# Mutational analysis of a nanobody against a bacterial DUF2958 protein

A glutamate on a β-strand, set among aromatic and other acidic side chains, marks the site that this nanobody addresses on its target, a bacterial DUF2958 domain-containing protein. All structures and binding effects described here are computed, and none has been measured.

Target sequence: MKLLTEDLKKSLPSLDEMRDDPDPMVHAKFFTPDAHWTWYIVAFDGKDIFHGFVDGDFPEAGDFALSELESIRGPLGLKVERDKYFVPKPLSKIRSEVYRNRGWKR

Starting nanobody: EVQLVESGGGLVQPGGSLTLSCAASGFTISTYSMAWYRQAPGKKRELVAGISKKGNPGYMDSVKGRFTISRDNAKNSVYLQMNSLRAEDTAVYYCAARKLESIEYKYWGQGTLVTVSS

A model of the two together, with the target as the first chain:
Amino acid sequence: MKLLTEDLKKSLPSLDEMRDDPDPMVHAKFFTPDAHWTWYIVAFDGKDIFHGFVDGDFPEAGDFALSELESIRGPLGLKVERDKYFVPKPLSKIRSEVYRNRGWKR
Amino acid sequence: EVQLVESGGGLVQPGGSLTLSCAASGFTISTYSMAWYRQAPGKKRELVAGISKKGNPGYMDSVKGRFTISRDNAKNSVYLQMNSLRAEDTAVYYCAARKLESIEYKYWGQGTLVTVSS
């Protein structure tokens, strides 16, 4: 499964464009089918670097490489997948849901 | 050799305070997310607090308001200030490092014991 489709690439703002947005849109969700890691995608630098929100052992925002995500293999040898049914929504809604589900506070 | 070394553990009364330190050597923490975990006897290791490479901290509900995680990249160290300690906080505390695009922690410390007892 391809993580960065042409349609997704066209929809993603640059890291500079996202910087001025107080509540940027999450455009995609990548996840490990055989582990508990989820990457919510907000922006892309046009080359290899996403900005987003990561829900793994603890939730955090930051930058991460597409090439590194493509190299991940879970415990059963499965690759990271793109949620084809994900509907774009504001980062604030995603963050609130994740924090509540994890019992996590800033 | 790569190491994370925790220090600052000890025996403290309920309501007391301790500061844990985690010093890294053999790598720089500046590109890593850092976390504190703890494990009480007979229990699973559990997350306590985490801090992004940009310094954005977060806490599990059980410690929020009592514990403060911080990092000092210049000293290649991470800290956990623990206040209002309770018996339930008794555990071995571990420091760990990972990157956002990894599903595993790359480095773990050997732990420092915190005992909260009246």

Numbering is sequential along each chain and follows no antibody scheme. Residues belong to the binder unless identified as the target's.

The glutamate is target E60, which in the starting model hydrogen-bonds to S33 and forms a salt bridge with R98. CDR3 covers the neighbouring hydrophobic surface of target W37, W39, V54, F64 and I72, while CDR2 and the framework reach the target's C-terminal tail. Each variant is compared with the baseline, the best design up to that point.

## N56E and G58H

In CDR2, N56 grazes target R106, and G58 lies at the edge of target W104, K105 and R106. Together, N56E and G58H are predicted to boost binding, and the variant becomes the baseline. H58 rests against target F58, P59 and W104, while E56 only brushes target R95. The new ring probably fills space that glycine leaves empty, outweighing a lost backbone bond between Y59 and target K105, although neither mutation is tested alone.

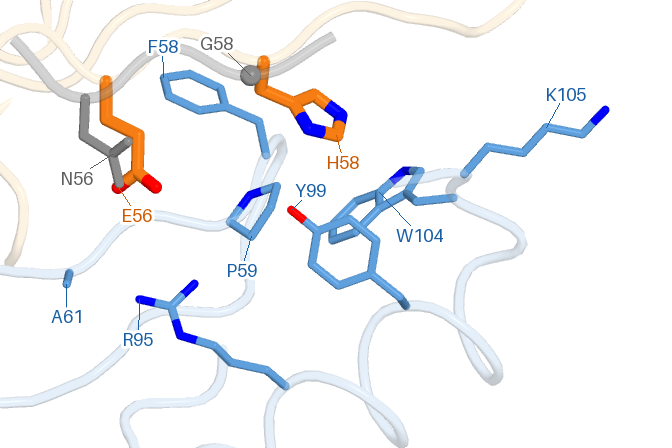
G58H and N56E near target F58, P59, R95 and W104, with old side chains gray, new ones orange and target residues blue. Only one of the repeated predictions is pictured each time, with dashes for its possible hydrogen bonds; the text follows the consensus of the predictions, so the two can differ.

## R98L

R98 in CDR3 leans on target W37 and pairs with target E60. With leucine in its place, computed binding goes down. L98 hardly reaches target W37 and cannot form a salt bridge, which suggests that arginine's length and charge both suit this acidic patch.

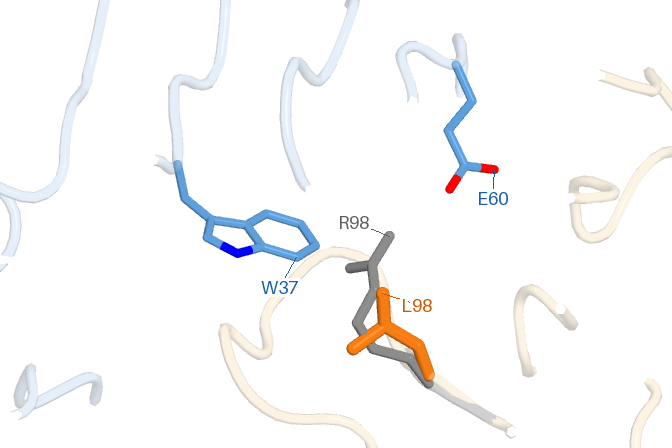
R98L beside target W37 and E60.

## L100S

L100 in CDR3 nestles among target V54, E60, G62 and F64, and its backbone hydrogen-bonds to target W39. The serine variant ranks far worse and is dropped. Its position on the target cannot be modelled reliably, so its contacts are unknown. A small polar side chain presumably fails to replace the hydrophobic surface that leucine buries.

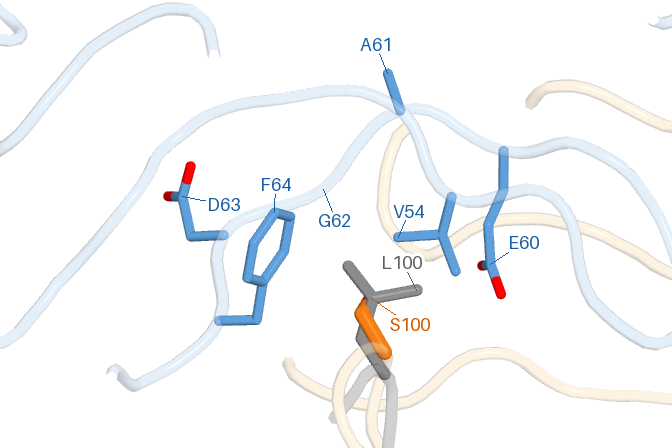
L100S among target V54, E60, G62 and F64.

## S52G and Y105L

S52 in CDR2 lightly touches target F58 and E60, and Y105 in CDR3 skims target D57 and F58. Changing them to glycine and leucine is predicted to diminish binding, so the baseline stands. G52 remains marginal, L105 has no lasting contact, and R98 moves its salt bridge from target E60 to target D57. E101 also comes close to the like-charged target E68, so the cost may be indirect.

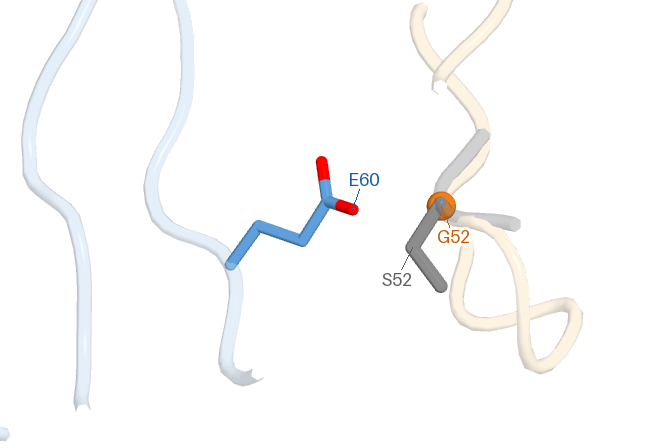
S52G next to target E60.

## M34W and I103L

M34 in CDR1 scarcely meets target F58, whereas I103 in CDR3 sits against target W37, W39 and I72. With M34W and I103L, computed binding falls sharply, and neither is kept. L103 retains those partners and adds target T32, and W34 stays peripheral, so the contacts do not explain the loss. Position 34 usually faces the nanobody core, where tryptophan may be too bulky.

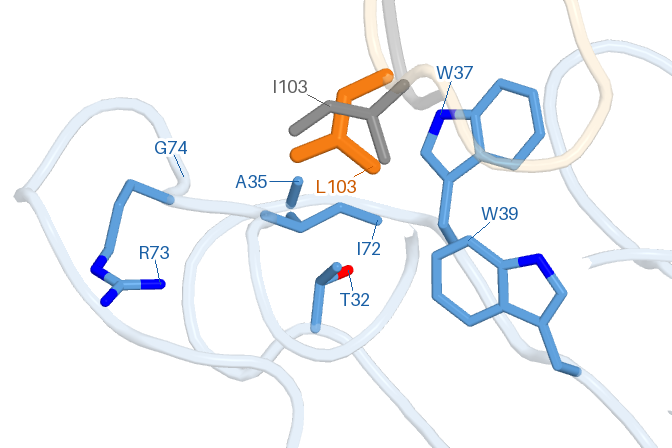
I103L with target T32, W37, W39 and I72.

## K54T and E56L

Both mutations fall in CDR2, where K54 has no stable target contact and E56 brushes target R95. The variant ranks worse and is set aside. Neither T54 nor L56 engages the target, leaving no clear structural cause. Losing a positive charge near an acidic surface is one possibility.

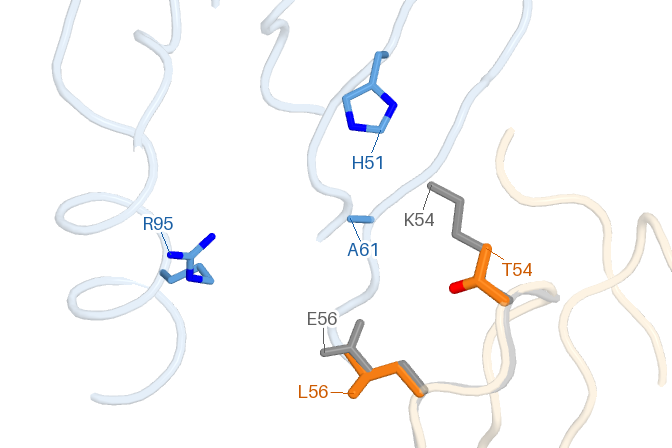
E56L and K54T with target H51, A61 and R95.

## E101L

E101 in CDR3 lies against target F64 and E68. Replacing it with leucine is predicted to boost binding, and E101L joins the baseline. The pose shifts so that L101 occupies the former site of L100, against target V54, E60 and G62, with its backbone hydrogen-bonded to target W39 and to the backbone of target D63. L100 now contacts target D63, and salt bridges link K53 to target D63 and R98 to target D57. Removing a negative charge from an acidic neighbourhood while burying another leucine likely outweighs the contacts lost along the target's tail.

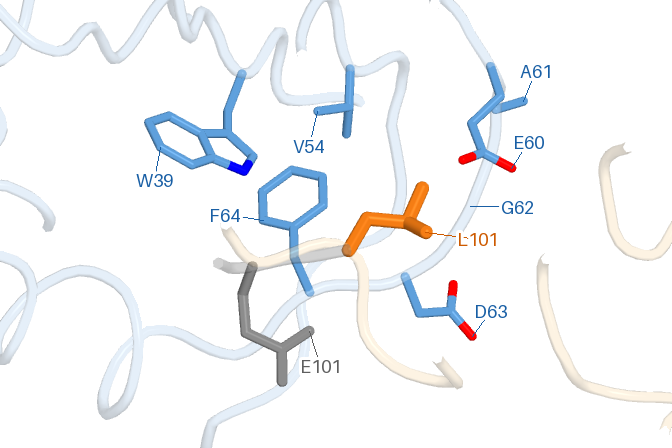
E101L among target W39, V54, E60, G62 and D63.

## L101K and I103L

L101 fills the site at target V54, E60 and G62, and I103 covers target W37, W39 and I72. The combination of L101K and I103L ranks far worse, leaving the baseline unchanged. In a shifted pose, K101 forms a salt bridge with target E68 but gives up leucine's site and backbone hydrogen bonds, while L103 again adds target T32. The ion pair seems a poor exchange for that anchoring, though I103L may share the cost.

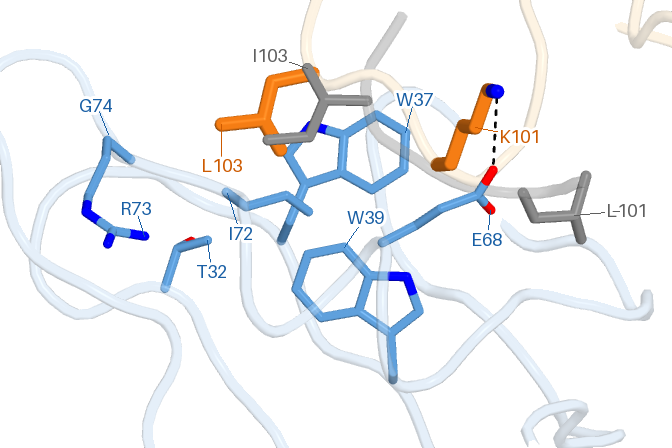
I103L and L101K near target T32, W37, W39, E68 and I72.

## I103P and E104N

I103 contacts target W37, W39 and I72, while its CDR3 neighbour E104 has no steady partner. With proline and asparagine at these positions, computed binding goes up, and both mutations are carried forward. P103 stays against the two target tryptophans, N104 hydrogen-bonds to target E68, and H58 regains target W104, although the salt bridges from K53 to target D63 and from E56 to target R95 lapse. Proline may stiffen the loop and asparagine may ease charge repulsion, but their shares cannot be separated here.

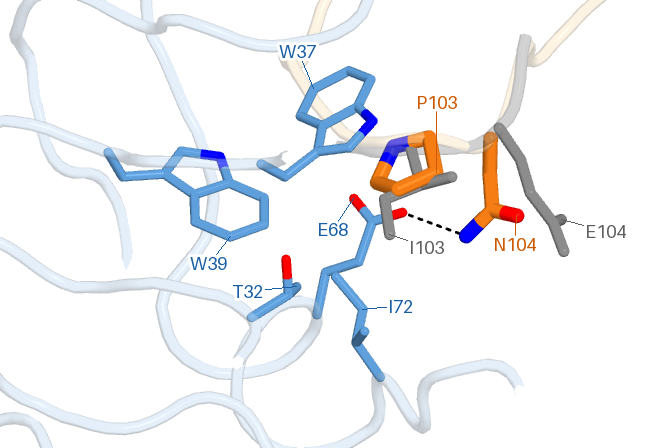
I103P and E104N beside target W37, W39, E68 and I72.

## R98W

R98 now bridges target D57 and E60 while resting on target W37. Tryptophan here is predicted to diminish binding, so arginine stays. W98 lies against target F58 and hydrogen-bonds to target E60, and K106 takes over the pairing with target D57. A neutral ring apparently makes up only part of what a cation provides between the two carboxylates.

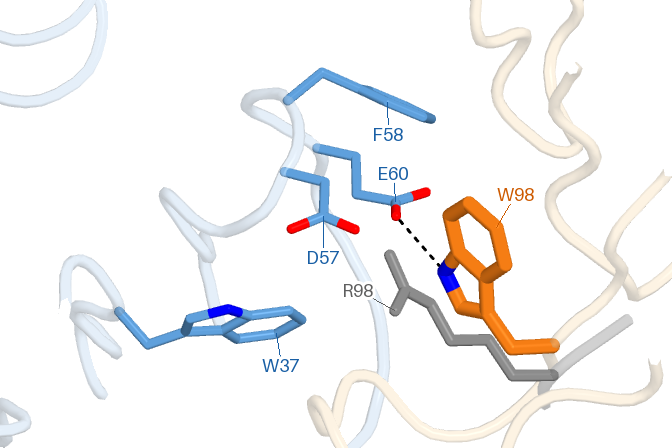
R98W with target W37, D57, F58 and E60.

## I51L and S52K

In CDR2, I51 grazes target F58 and S52 sits against target E60. Computed binding drops steeply with I51L and S52K, and the pair is discarded. L51 remains marginal, while K52 contacts target F58 and E60 and hydrogen-bonds to the backbone of target P59. H58 loses its own bond to that backbone, and the links from E56 to target Y99 and from R98 to target D57 disappear. The long lysine may be displacing its neighbours.

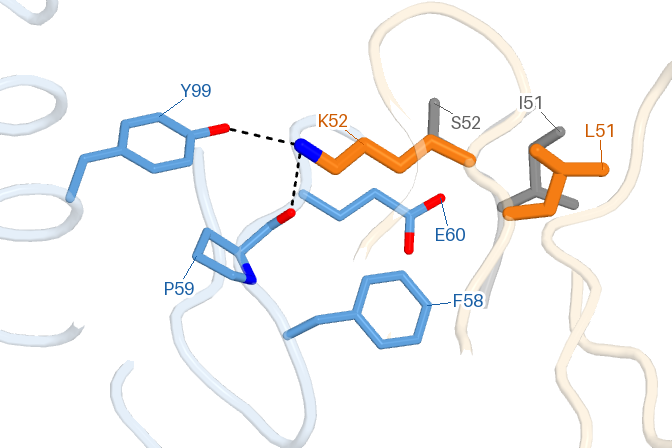
S52K and I51L near target F58, P59, E60 and Y99.

## K53R and R98W

K53 in CDR2 only skirts target E60 and D63, while R98 pairs with target D57 and E60. The variant carrying K53R and R98W ranks worse and is not adopted. R53 makes little contact, and W98 again trades the salt bridges for contact with target F58 and a hydrogen bond to target E60. The result resembles R98W alone, suggesting that arginine at 53 cannot stand in for arginine at 98.

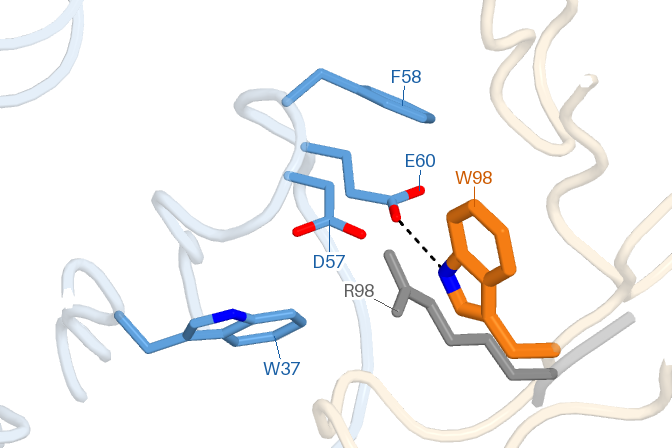
R98W amid target W37, D57, F58 and E60.

## R98M and L101W

Methionine replaces the arginine between target D57 and E60, and tryptophan replaces the leucine at target V54, E60 and G62. The pair is predicted to diminish binding greatly, and the baseline holds. M98 merely brushes target W37. W101 reaches target V54, E60 and F64 but lacks the backbone bond to target D63, and L100 loses target D63 and F64. Lost charge and crowding of the loop could both contribute.

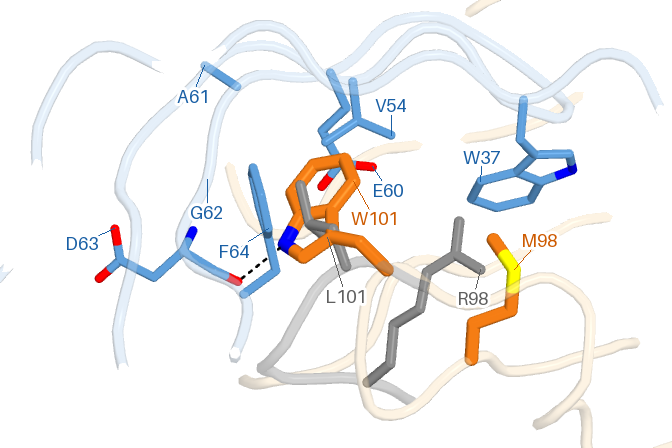
L101W and R98M with target W37, V54, E60, D63 and F64.

## Y105L

Y105, which skims target D57 and F58, is now changed to leucine on its own. Computed binding is essentially unchanged, and tyrosine is retained. L105 has no persistent contact, consistent with a peripheral position. R98 loses its salt bridge to target E60 but keeps the one to target D57, so that single pairing appears dispensable in this setting.

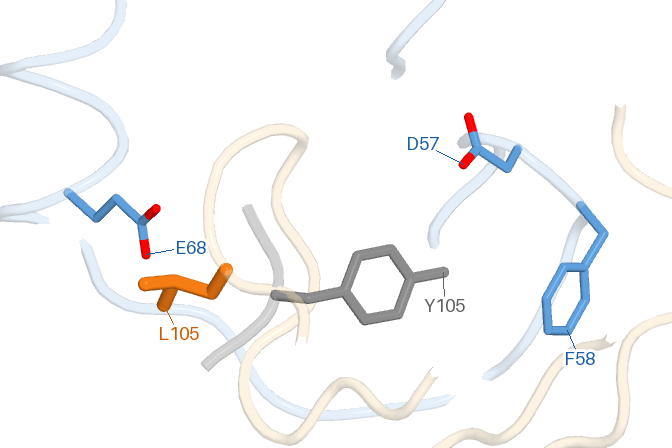
Y105L near target D57, F58 and E68.

## I51G and L101R

I51 makes only glancing contact with target F58, while L101 is seated on target V54, E60 and G62. With glycine at 51 and arginine at 101, the design ranks far worse and is dropped. R101 preserves leucine's contacts and adds a salt bridge to target E60, though hydrogen bonds from E56 to target Y99 and from N104 to target E68 vanish. These changes hardly account for so large a loss. Burying a charge may be costly, and glycine may remove internal support for CDR2.

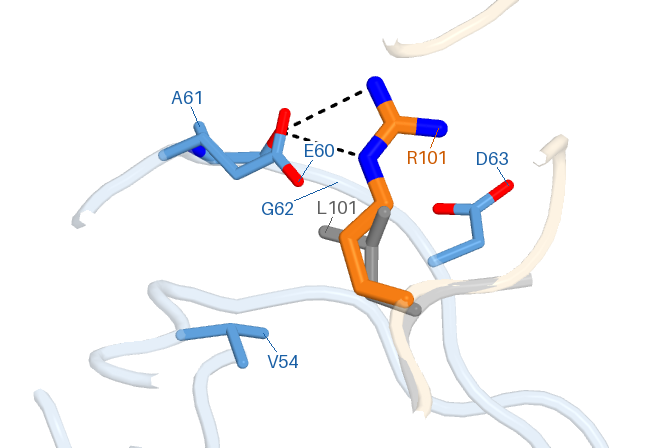
L101R among target V54, E60, G62 and D63.

## S33I and R98L

S33 in CDR1 hydrogen-bonds to target E60, and R98 forms salt bridges with target D57 and E60. S33I with R98L sends computed binding far down, so both original residues remain. I33 presses against target F58 and E60, and L98 has no steady hold on the target. The carboxylate is probably left covered without these polar partners. The loss exceeds that of R98L alone, although the baselines differ.

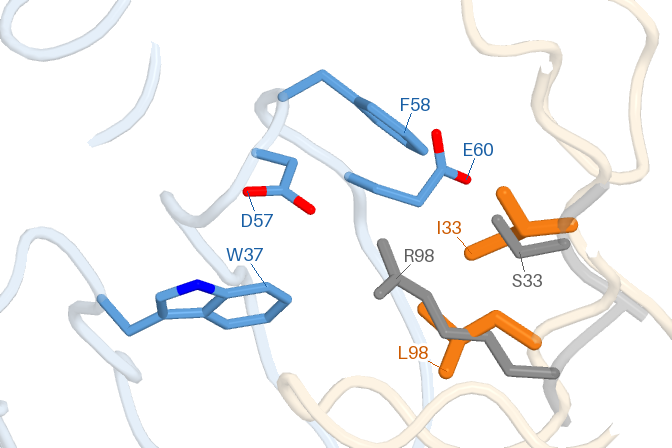
R98L and S33I with target W37, D57, F58 and E60.

## E56V

In the current baseline, E56 hydrogen-bonds to target Y99 and pairs with target R106. The valine variant ranks about the same, and the baseline keeps glutamate. V56 makes neither interaction, which implies that they add little net stability, as is common for polar contacts that compete with water.

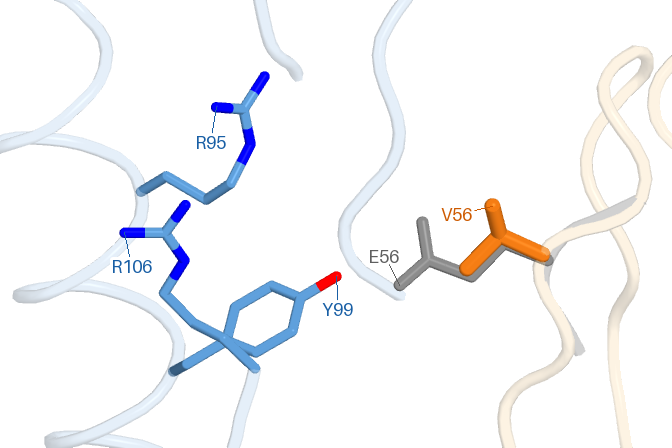
E56V near target R95, Y99 and R106.

## E56R and N104V

E56R reverses the charge facing target Y99 and R106, and N104V replaces the amide bonded to target E68. Predicted binding stays about level, and neither mutation is carried forward. R56 lies along target Y99 and hydrogen-bonds to it, while V104 barely reaches target E68. Both positions appear tolerant, unless opposing effects cancel.

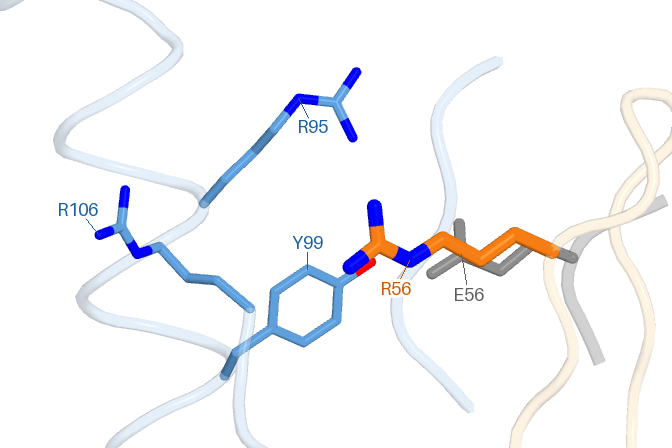
E56R beside target R95, Y99 and R106.

## S52Y and P103I

S52 abuts target E60, and P103 rests on target W37 and W39. Introducing tyrosine at 52 and restoring isoleucine at 103 is predicted to diminish binding severely, and the baseline is kept. Y52 contacts target E60 and A61 and bonds to the latter's backbone, and I103 recovers target I72, but R98 loses target W37 and D57, and E56 loses target Y99. As with lysine, bulk at 52 may disturb nearby interactions, although removing the proline could also matter.

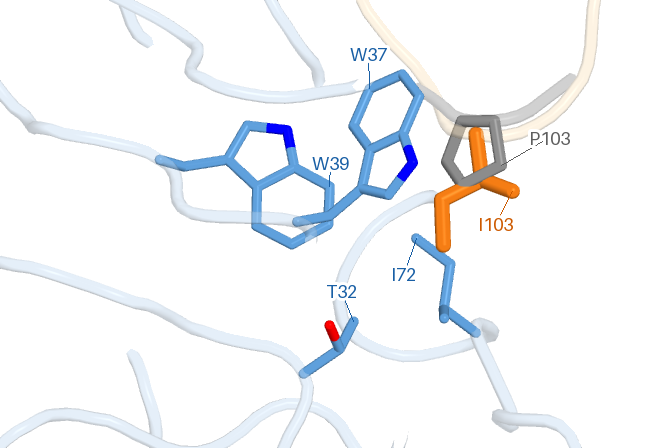
P103I with target T32, W37, W39 and I72.

## N56E, G58H, E101L, I103P and E104N combined

The best design carries these five mutations and ranks far better than the starting nanobody, with a confidently predicted interface.

Final nanobody: EVQLVESGGGLVQPGGSLTLSCAASGFTISTYSMAWYRQAPGKKRELVAGISKKGEPHYMDSVKGRFTISRDNAKNSVYLQMNSLRAEDTAVYYCAARKLLSPNYKYWGQGTLVTVSS

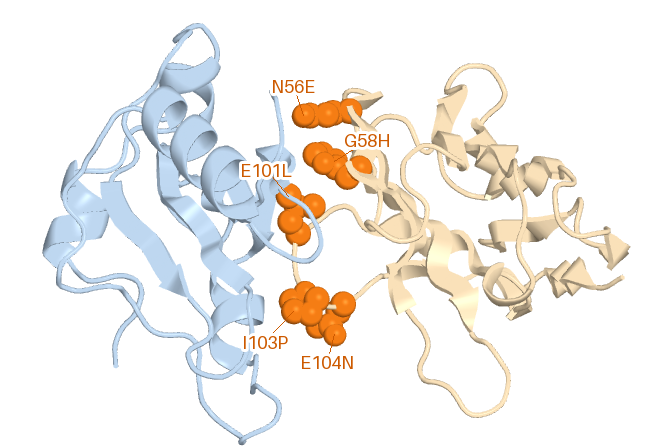
The final complex, with the target pale blue, the binder pale orange and side chains that differ from the start as orange spheres.

The predictions favor a CDR3 that lays moderately sized hydrophobic side chains across the target's strands. L101 fits against target V54, E60 and G62, with backbone hydrogen bonds to target W39 and D63. Beside it, L100 covers target D63 and F64, and P103 meets target W37 and W39. Proline is favored in combination with a neutral residue at 104, and S102 and N104 offer hydrogen bonds to target E68.

Around target D57 and E60, the models prefer polar partners: arginine at 98, which outranks leucine and tryptophan in direct comparisons, supported by S33 and framework Y37. In CDR2, they favor histidine at 58 against target F58, P59 and W104, and a small serine at 52, though the evidence for both comes from paired mutations. Positions 56 and 105 appear more permissive.

The clearest changes to avoid are removing the charge at 98, putting glutamate at 101, and replacing the leucine seated at target V54 with serine. Paired mutations also argue, less directly, against cationic or bulky residues at 101, large residues at 52, leucine at 103, isoleucine at 33, and changes at the probably inward-facing positions 34 and 51. An added salt bridge or hydrogen bond is no guarantee of better predicted binding, especially when existing contacts are lost with it.